# Mutating an antibody Fv against a Marinicella NTF2 family protein

The target is a nuclear transport factor 2 family protein from Marinicella.

Target sequence: MHTTDVAQKYFDLSNQAELATIADLIHPQATYSSDNTGLYYGRKSIMQMMQQFFALHQSLHWHIDSLKQLSDHIVEIEFTCKYITADDQGSRQGIERIVAVDGQIRHIEVQAINS

Starting Fv, numbered sequentially along each chain: VH: QVQLQESGPGLVKPSETLSLTCTVSGGSITSLDKFLGWIRQPPGKGLEWIGSIDYSGSTYYNPSLKSRVTISVDTSKNQFSLKMNSMTAADTAVYYCARGTAPLFGFQPLKRSLKIRYWGQGTLVTVSS VL: QSALTQPPSVSGAPGQRVAISCTGSSAVIGARNNVHWYQQLPRTAPKLLIYGSSNRRSGVPDRFSGSQSGTSASLVITGLQPEDEADYFCQSYDSSLDRLVFGTGTKVTVL

Predicted complex (target, then binder):
Amino acid sequence: MHTTDVAQKYFDLSNQAELATIADLIHPQATYSSDNTGLYYGRKSIMQMMQQFFALHQSLHWHIDSLKQLSDHIVEIEFTCKYITADDQGSRQGIERIVAVDGQIRHIEVQAINS
Amino acid sequence: QVQLQESGPGLVKPSETLSLTCTVSGGSITSLDKFLGWIRQPPGKGLEWIGSIDYSGSTYYNPSLKSRVTISVDTSKNQFSLKMNSMTAADTAVYYCARGTAPLFGFQPLKRSLKIRYWGQGTLVTVSS
Amino acid sequence: QSALTQPPSVSGAPGQRVAISCTGSSAVIGARNNVHWYQQLPRTAPKLLIYGSSNRRSGVPDRFSGSQSGTSASLVITGLQPEDEADYFCQSYDSSLDRLVFGTGTKVTVL
């Protein structure tokens, strides 16, 4: 599975809220980093965080605005995420970089665009 | 649906400790996007943020009050509390409990966009000898 | 004291337009869409009115609007009504000091 296919699958599964299938895509020792807020170590920690995140939302949708392969194992995605929670709604733009090897995600990095 | 209610004494003697509790109904008080806080307003004056506590238990206090303030959470009672030591007449104010939210990005709250959606009704605390 | 400055008062006749400014340094109003507005009716708690600089809370009339440019934000009330007589506060977050910052407050008087 090419790195771009892994990235596309990850976004598609996220839009379907298929967390169990996302977990299968993530290497057991993968890492996650977001906008200087912290680093998550391992699939278990990442999936626990994602479960809490999805549970807070009534609606989530990520639209891919741009998808670029930076190297054999690294894809960069520009996205717009529209969201609804019990208290709030809106959209955010971001850049995500996914490192994938042998069809599994090893690292996810997310940054906000324009603060 | 979500409601906040302050409880505690309306009169406090100088040098004593103020203790207020906020009870939240109609929703959980701890989640990634929620901040629990206290704000006061001296009669006829503006709003002063006292402090907040986030989902992880990290506390944030107004620097001018930090040495005398403690905010804590009791999730089993759906409550959070303010303690403020060494009260003086200058601390006479209406005290509001508050629940703020921040939008989530990359599974983390964007604190720079933190807002206060829910306020308690406020309780007047008078410091008088 | 407050890093966010507002005029102490503004006034207008019913049906007129009033505007309230909220100004601060780039450390306080440096990010886009990070200014919120609260209405405080007499002897009541503040209520969130505008969030993210321009989004009305559900139930807020469309005669209330907000905007932000540079280190300044503005709340505008068109078609001023007697029930709009209140105190109005802007608010932001100073991420460098991890603190909420309220504006100095503006009393709106309906003549």
């Amino acid at each position: 599975m090419h790195t771009t296919d892994v990235a596309q699958k990850y976004f598609d599964l996220s839009n379907q809220a298929e967390l169990a299938t996302i977990a299968d895509l993530i290497h057991p020792q993968a890492t996650y980093s977001s906008d200087n807020t912290g680093l998550y170590y391992g699939r278990k920690s990442i999936m626990q965080m994602m479960q809490q995140f999805f549970a807070l939302h009534q609606s989530l949708h990520w639209h891919i605005d741009s998808l670029k392969q930076l190297s054999d194992h690294i894809v960069e995605i520009e996205f717009t995420c529209k969201y609804i929670t019990a208290d709030d709604q809106g959209s955010r733009q971001g850049i995500e970089r996914i490192v994938a090897v042998d069809g599994q995600i090893r690292h996810i990095e997310v940054q906000a665009i324009n603060s | 649906q979500v409601q906040l209610q302050e409880s505690g004494p309306g009169l406090v003697k100088p040098s004593e400790t103020l203790s207020l509790t906020c009870t939240v109904s109609g929703g959980s008080i701890t989640s990634l996007d929620k901040f629990l806080g206290w704000i006061r307003q001296p009669p006829g004056k503006g709003l002063e943020w006292i402090g907040s506590i986030d989902y992880s238990g990290s506390t944030y206090y107004n620097p001018s009050l930090k040495s005398r303030v403690t905010i804590s959470v009791d999730t089993s009672k759906n409550q959070f509390s303010l303690k403020m030591n060494s009260m003086t007449a200058a601390d006479t104010a209406v005290y509001y409990c508050a629940r703020g939210t921040a939008p989530l990005f990359g599974f983390q709250p964007l604190k720079r966009s933190l807002k206060i959606r829910y306020w308690g009704q406020g309780t007047l605390v008078t410091v008088s000898s | 004291q407050s890093a966010l400055t507002q005029p102490p008062s503004v006034s207008g006749a019913p049906g007129q337009r009033v505007a309230i400014s909220c100004t601060g340094s780039s450390a306080v109003i440096g990010a886009r869409n990070n200014v919120h507005w609260y209405q405080q009716l007499p002897r009541t708690a503040p209520k969130l009115l505008i969030y993210g600089s321009s989004n009305r809370r559900s139930g807020v009339p469309d005669r209330f609007s907000g905007s932000q440019s540079g280190t300044s934000a503005s709340l505008v009330i068109t078609g001023l009504q007697p029930e709009d007589e209140a105190d109005y506060f802007c608010q932001s977050y100073d991420s460098s000091l991890d603190r909420l910052v309220f504006g100095t407050g503006t009393k709106v008087t309906v003549l």

Every structure and effect described here comes from computational prediction rather than measurement.

## 1. Heavy P103T

Heavy P103, in CDR-H3, only grazes target Y83 and R92. The interface after P103T is predicted to be more stable, and this candidate becomes the parent. The threonine itself just brushes R92, so direct contacts do not explain the gain. Removing the proline ring may let the loop settle more comfortably.

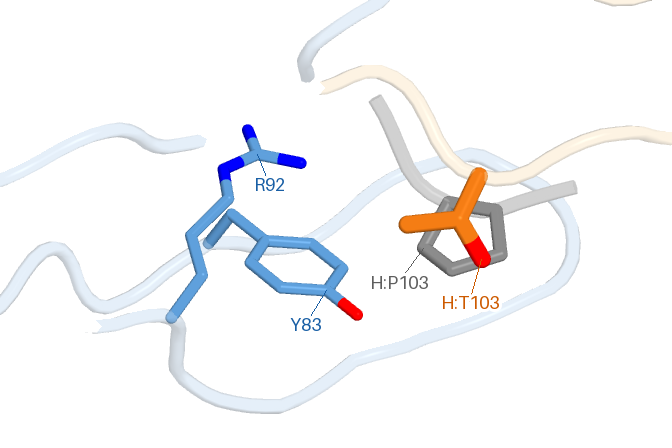
Heavy P103T beside target Y83 and R92, with the old side chain gray, the new one orange and target residues blue. Dashes in these pictures mark polar contacts in a single prediction; a bond that most other predictions lack is treated as absent in the text.

## 2. Heavy G106I

Heavy G106, in CDR-H3, hydrogen-bonds through its backbone to Y32 on a target strand. G106I: a far worse binder by prediction, so the parent stays. The model cannot place this candidate reliably. A backbone lying so close to the strand probably leaves little room for a branched side chain.

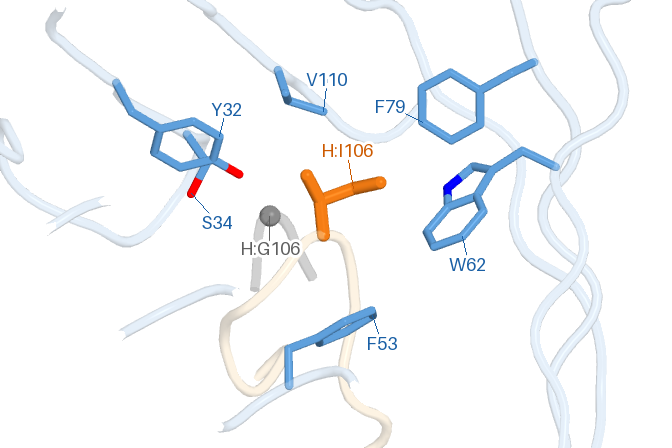
Heavy G106I with target Y32, S34, F53, W62, F79 and V110.

## 3. Heavy Q108G

Heavy Q108, in CDR-H3, rests against target Y40 and hydrogen-bonds to it, while its backbone bonds to target N36. Model output for Q108G shows essentially unaltered binding, and the parent is kept. The Y40 contacts vanish, the backbone bond survives, and heavy F105 picks up target Q93. The glutamine side chain seems dispensable here.

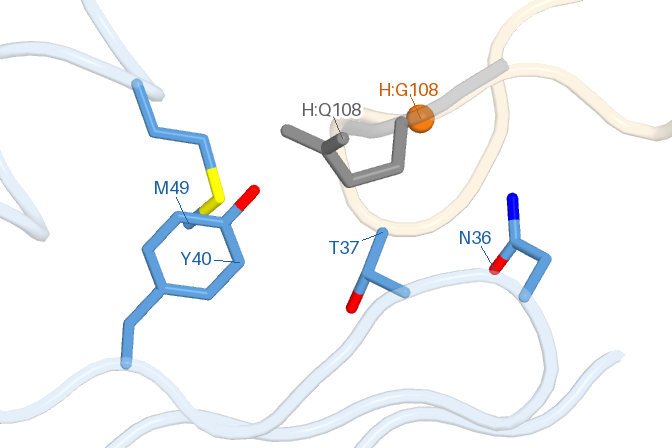
Heavy Q108G with target N36, T37, Y40 and M49.

## 4. Heavy L110D

Heavy L110, in CDR-H3, lies against N36 in a target loop. Variant L110D is predicted to be affinity-enhancing and is carried forward. The aspartate sits against target R92 and forms a salt bridge with it. A carboxylate likely suits this polar spot better than leucine, which offers neither charge pairing nor side-chain hydrogen bonds.

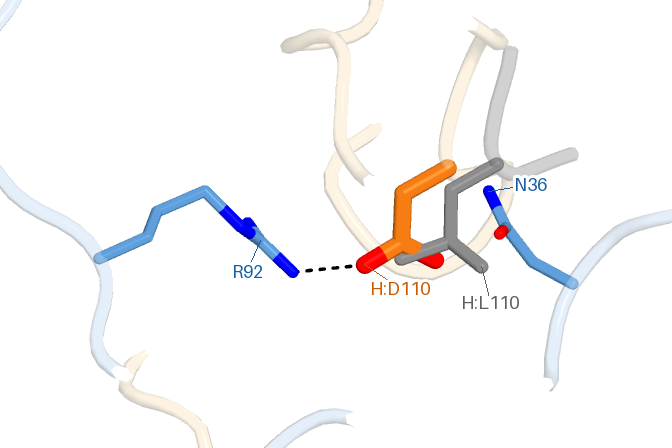
Heavy L110D with target N36 and R92.

## 5. Heavy R117Y

Heavy R117, in CDR-H3, lies against target D87, hydrogen-bonds to its backbone and forms a salt bridge with target D88. The R117Y change greatly increases computed affinity, making this the new parent.

The tyrosine keeps only the packing against D87. However, heavy T101 now touches and hydrogen-bonds to D87, and heavy T103 bonds to D88. The benefit may come from a closer fit of CDR-H3 around these aspartates, worth more than the lost salt bridge.

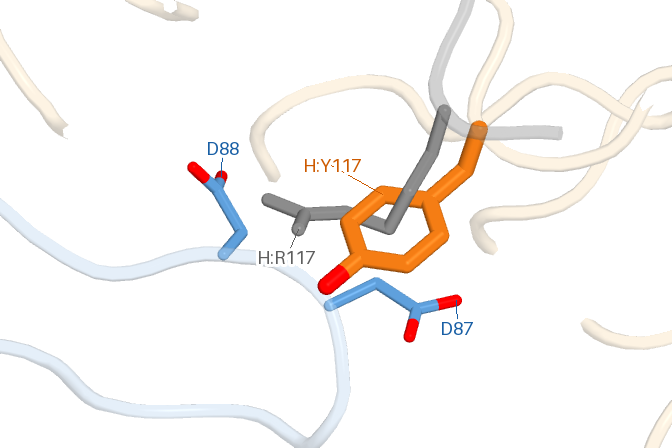
Heavy R117Y with target D87 and D88.

## 6. Heavy G106I

In the current parent, heavy G106 still makes its backbone hydrogen bond to target Y32. The interface after G106I is predicted to be much less stable, and the mutation is dropped.

The isoleucine touches target Y32 and V110, but the backbone bond is gone and the pose shifts. Heavy L32 loses target Q52, heavy D33 loses target L56, and heavy F105 loses V110. As in candidate 2, the added bulk seems to keep the loop from seating.

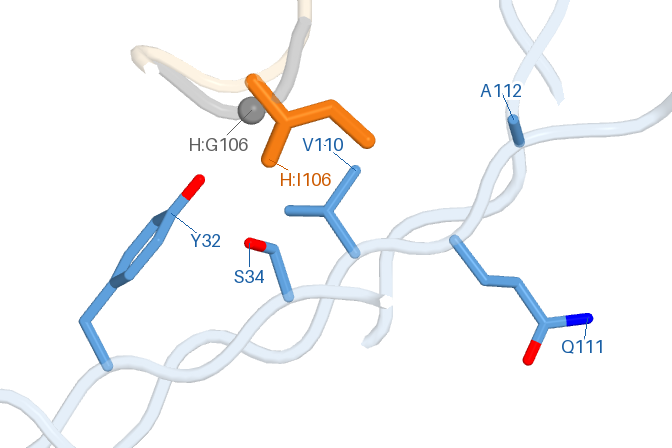
Heavy G106I with target Y32, S34, V110, Q111 and A112.

## 7. Heavy F107V

Heavy F107, in CDR-H3, nestles against target Y32 and the helical residues M49, M50 and F53. F107V: a much poorer binder in the model, and the parent stands. No dependable pose emerges. Valine is hydrophobic too, but probably too short to span the aromatic and methionine side chains that the ring reaches.

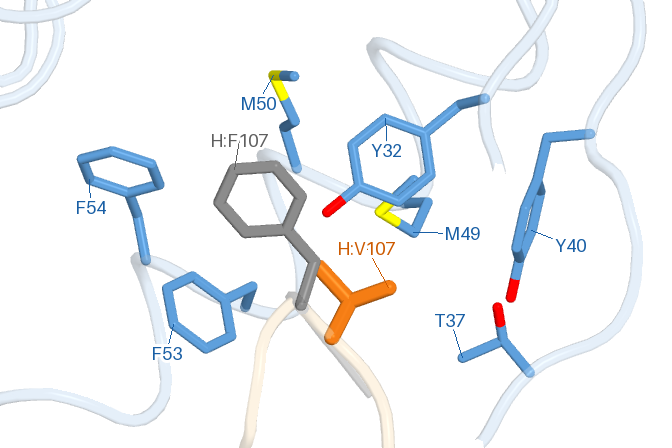
Heavy F107V with target Y32, T37, Y40, M49, M50, F53 and F54.

## 8. Heavy K34R

Heavy K34, in CDR-H1, forms a salt bridge with target D87. Model output for K34R shows severely impaired binding, so lysine stays. The arginine finds no lasting partner on the target, and heavy T101 loses its hydrogen bond to D87. The charge is unchanged, which suggests that the broader guanidinium group fits poorly among the residues gathered around this aspartate.

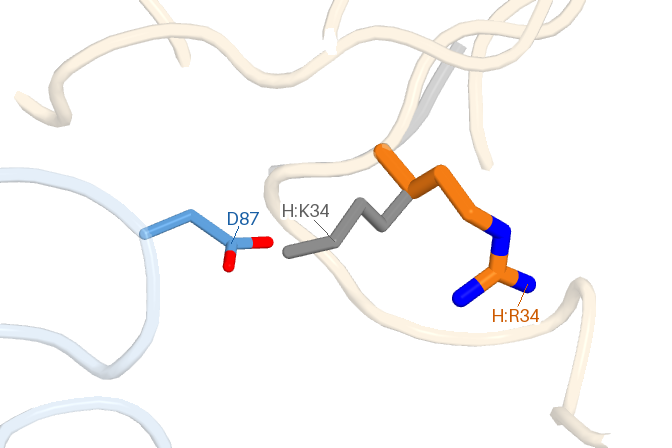
Heavy K34R with target D87.

## 9. Heavy P109T

Heavy P109, in CDR-H3, makes a backbone hydrogen bond to target N36. Variant P109T is predicted to be strongly affinity-lowering and is set aside.

The threonine keeps that bond, while heavy T103 gains one to target Y83 and heavy K115 meets target D88. Meanwhile heavy Q108 loses target M49, and light A31 loses target N114. These exchanges do not clearly explain so large a drop, but proline may be holding the loop in shape.

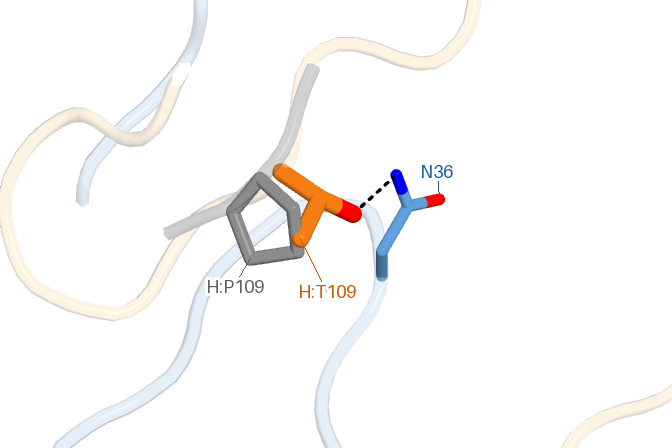
Heavy P109T with target N36, the old binder overlaid on the new pose.

## 10. Heavy Q108G

Heavy Q108 now lies against target T37, Y40 and M49, with a hydrogen bond to Y40. In this parent, the Q108G change increases predicted affinity, and it is adopted.

The glycine only skims target N36 and T37, and heavy D33 loses target L56. In exchange, heavy F105 reaches target Q93 and heavy G106 adds a backbone bond to target S34. Glycine may let its neighbours seat better. The same mutation makes little difference in candidate 3, so its value appears to depend on heavy L110D, R117Y or both.

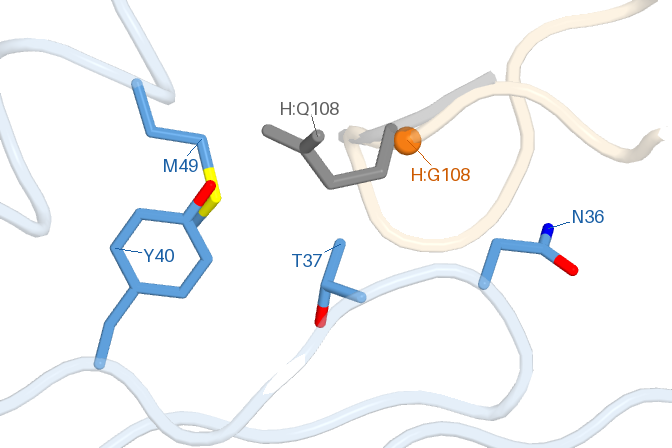
Heavy Q108G with target N36, T37, Y40 and M49.

## 11. Heavy P109T

With glycine beside it, heavy P109 makes only faint contact with target N36. The modelled interface after P109T is far less stable, and the parent is retained.

The threonine backbone bonds to N36, and heavy L32, T103 and F107 gain contacts with target M49, Y83 and Y40, respectively. But heavy L104 leaves target L56 and H57, and heavy F105 loses its backbone bond to N36. Both P109T candidates rearrange contacts elsewhere, consistent with a structural role for the proline.

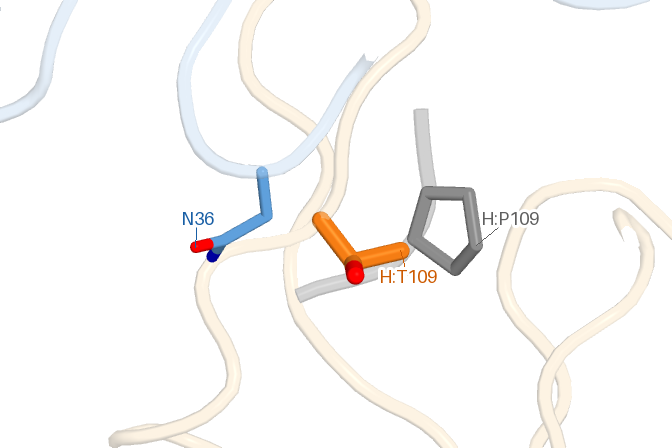
Heavy P109T with target N36.

## 12. Heavy L104I

Heavy L104, in CDR-H3, sits against target F53, L56 and H57 at the end of a helix. L104I: a worse binder by prediction, so it is not kept. Isoleucine holds only F53, although heavy D33 regains L56. The two side chains are the same size, but branching nearer the backbone probably gives the wrong shape to cover all three residues.

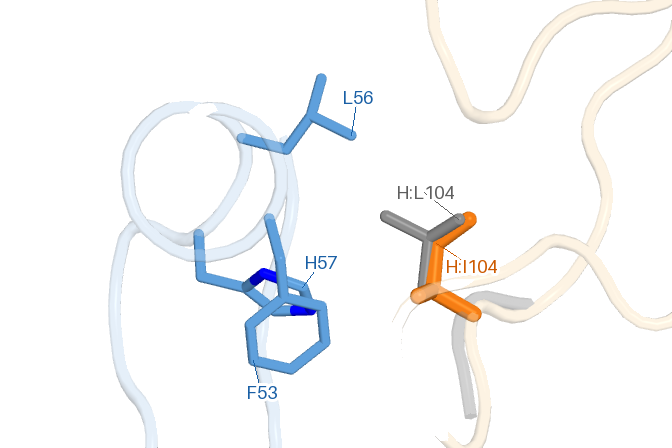
Heavy L104I with target F53, L56 and H57.

## 13. Light R32N

Light R32, in CDR-L1, is in marginal contact with target D35 and A112. Model output for R32N indicates about the same binding, and the parent is unchanged. The asparagine touches target R92 and hydrogen-bonds to target N114. These new contacts bring no clear gain, perhaps because polar groups at the rim are served about as well by water.

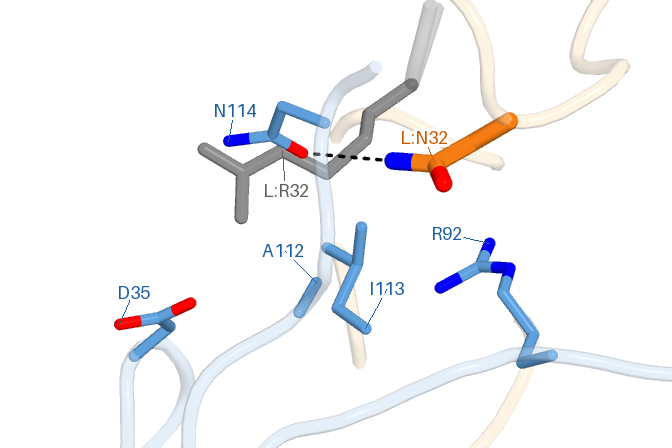
Light R32N with target D35, R92, A112, I113 and N114.

## 14. Heavy L104Y

The parent's heavy L104 still covers target F53, L56 and H57. Variant L104Y is computed to be sharply affinity-lowering and is discarded. Its placement on the target is too uncertain to read contacts from. Tyrosine may be too long or too polar, and together with L104I this points to a site that selects for leucine's shape.

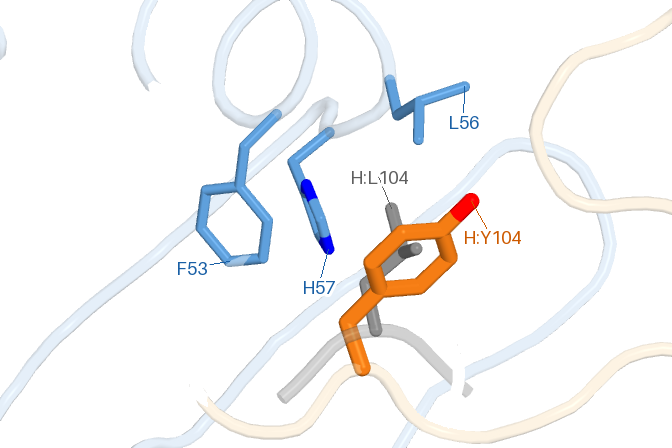
Heavy L104Y with target F53, L56 and H57.

## 15. Light A31G

Light A31, in CDR-L1, just brushes N114 and S115 at the target's C-terminus. The A31G change does not appreciably alter predicted affinity, and the parent remains. Glycine makes no persistent contact with the target, so the alanine's methyl group probably contributes little.

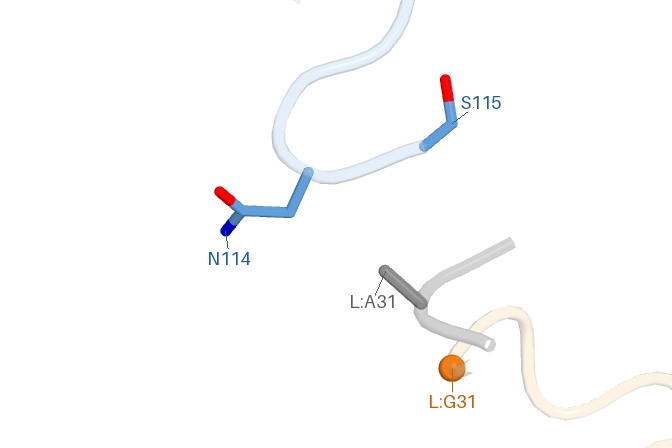
Light A31G with target N114 and S115.

## 16. Heavy F105G

Heavy F105, in CDR-H3, lies against the target strand residues F79, R92, Q93, V110, Q111 and A112, and its backbone bonds to target N36. The interface after F105G is predicted to be far less stable, so phenylalanine stays. The model finds no convincing pose. Removing the ring likely empties a central pocket and loosens the loop as well.

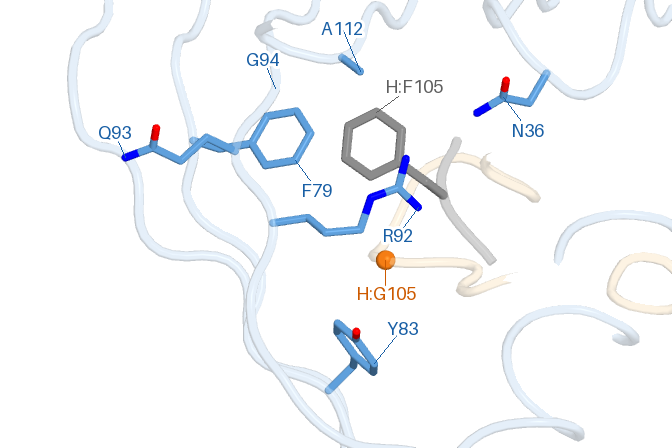
Heavy F105G with target N36, F79, Y83, R92, Q93, G94 and A112.

## The resulting design

The best design is candidate 10, carrying heavy P103T, Q108G, L110D and R117Y with the light chain unchanged. It is predicted to bind far better than the starting Fv, and its interface is modelled with confidence.

Final sequence: VH: QVQLQESGPGLVKPSETLSLTCTVSGGSITSLDKFLGWIRQPPGKGLEWIGSIDYSGSTYYNPSLKSRVTISVDTSKNQFSLKMNSMTAADTAVYYCARGTATLFGFGPDKRSLKIYYWGQGTLVTVSS VL: QSALTQPPSVSGAPGQRVAISCTGSSAVIGARNNVHWYQQLPRTAPKLLIYGSSNRRSGVPDRFSGSQSGTSASLVITGLQPEDEADYFCQSYDSSLDRLVFGTGTKVTVL

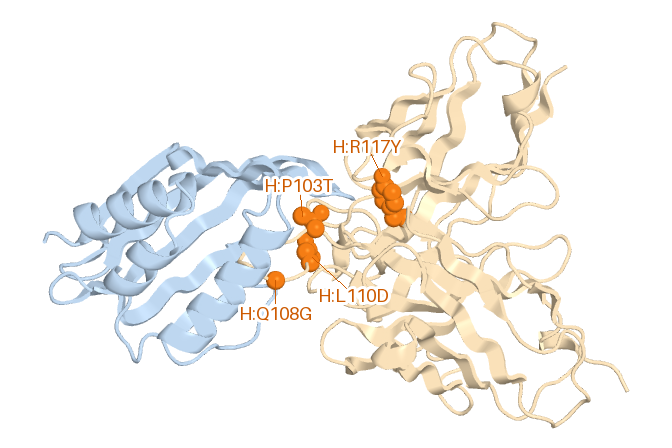
The final complex, with the target pale blue, the binder pale orange and side chains that differ from the start as orange spheres.

## What the predictions favor for this target

Heavy CDR-H3 carries most of the interface. At its hydrophobic core, the predictions favor heavy L104 against target F53, L56 and H57, heavy F105 against the target's strands, and heavy F107 among target Y32, M49, M50 and F53. Heavy G106 leaves its backbone free to bond with target Y32 and S34. Heavy G108 helps in the later parent, and heavy P109 appears to preserve the loop's shape.

Around this core, the predictions favor an aspartate at heavy 110 for target R92. Target D87 and D88 are met by positive charges from heavy K34, R99 and K115, hydroxyls from heavy T101 and T103, and the ring of heavy Y117. Light Y51 and N55 touch target D88 and Q89 but are untested, while the two CDR-L1 mutations make little difference.

The changes to avoid are shrinking either heavy phenylalanine, adding bulk at heavy 106, and giving up the proline at heavy 109. Even the conservative swaps heavy L104I and K34R lower predicted affinity, so shape appears to matter here as much as hydrophobicity or charge.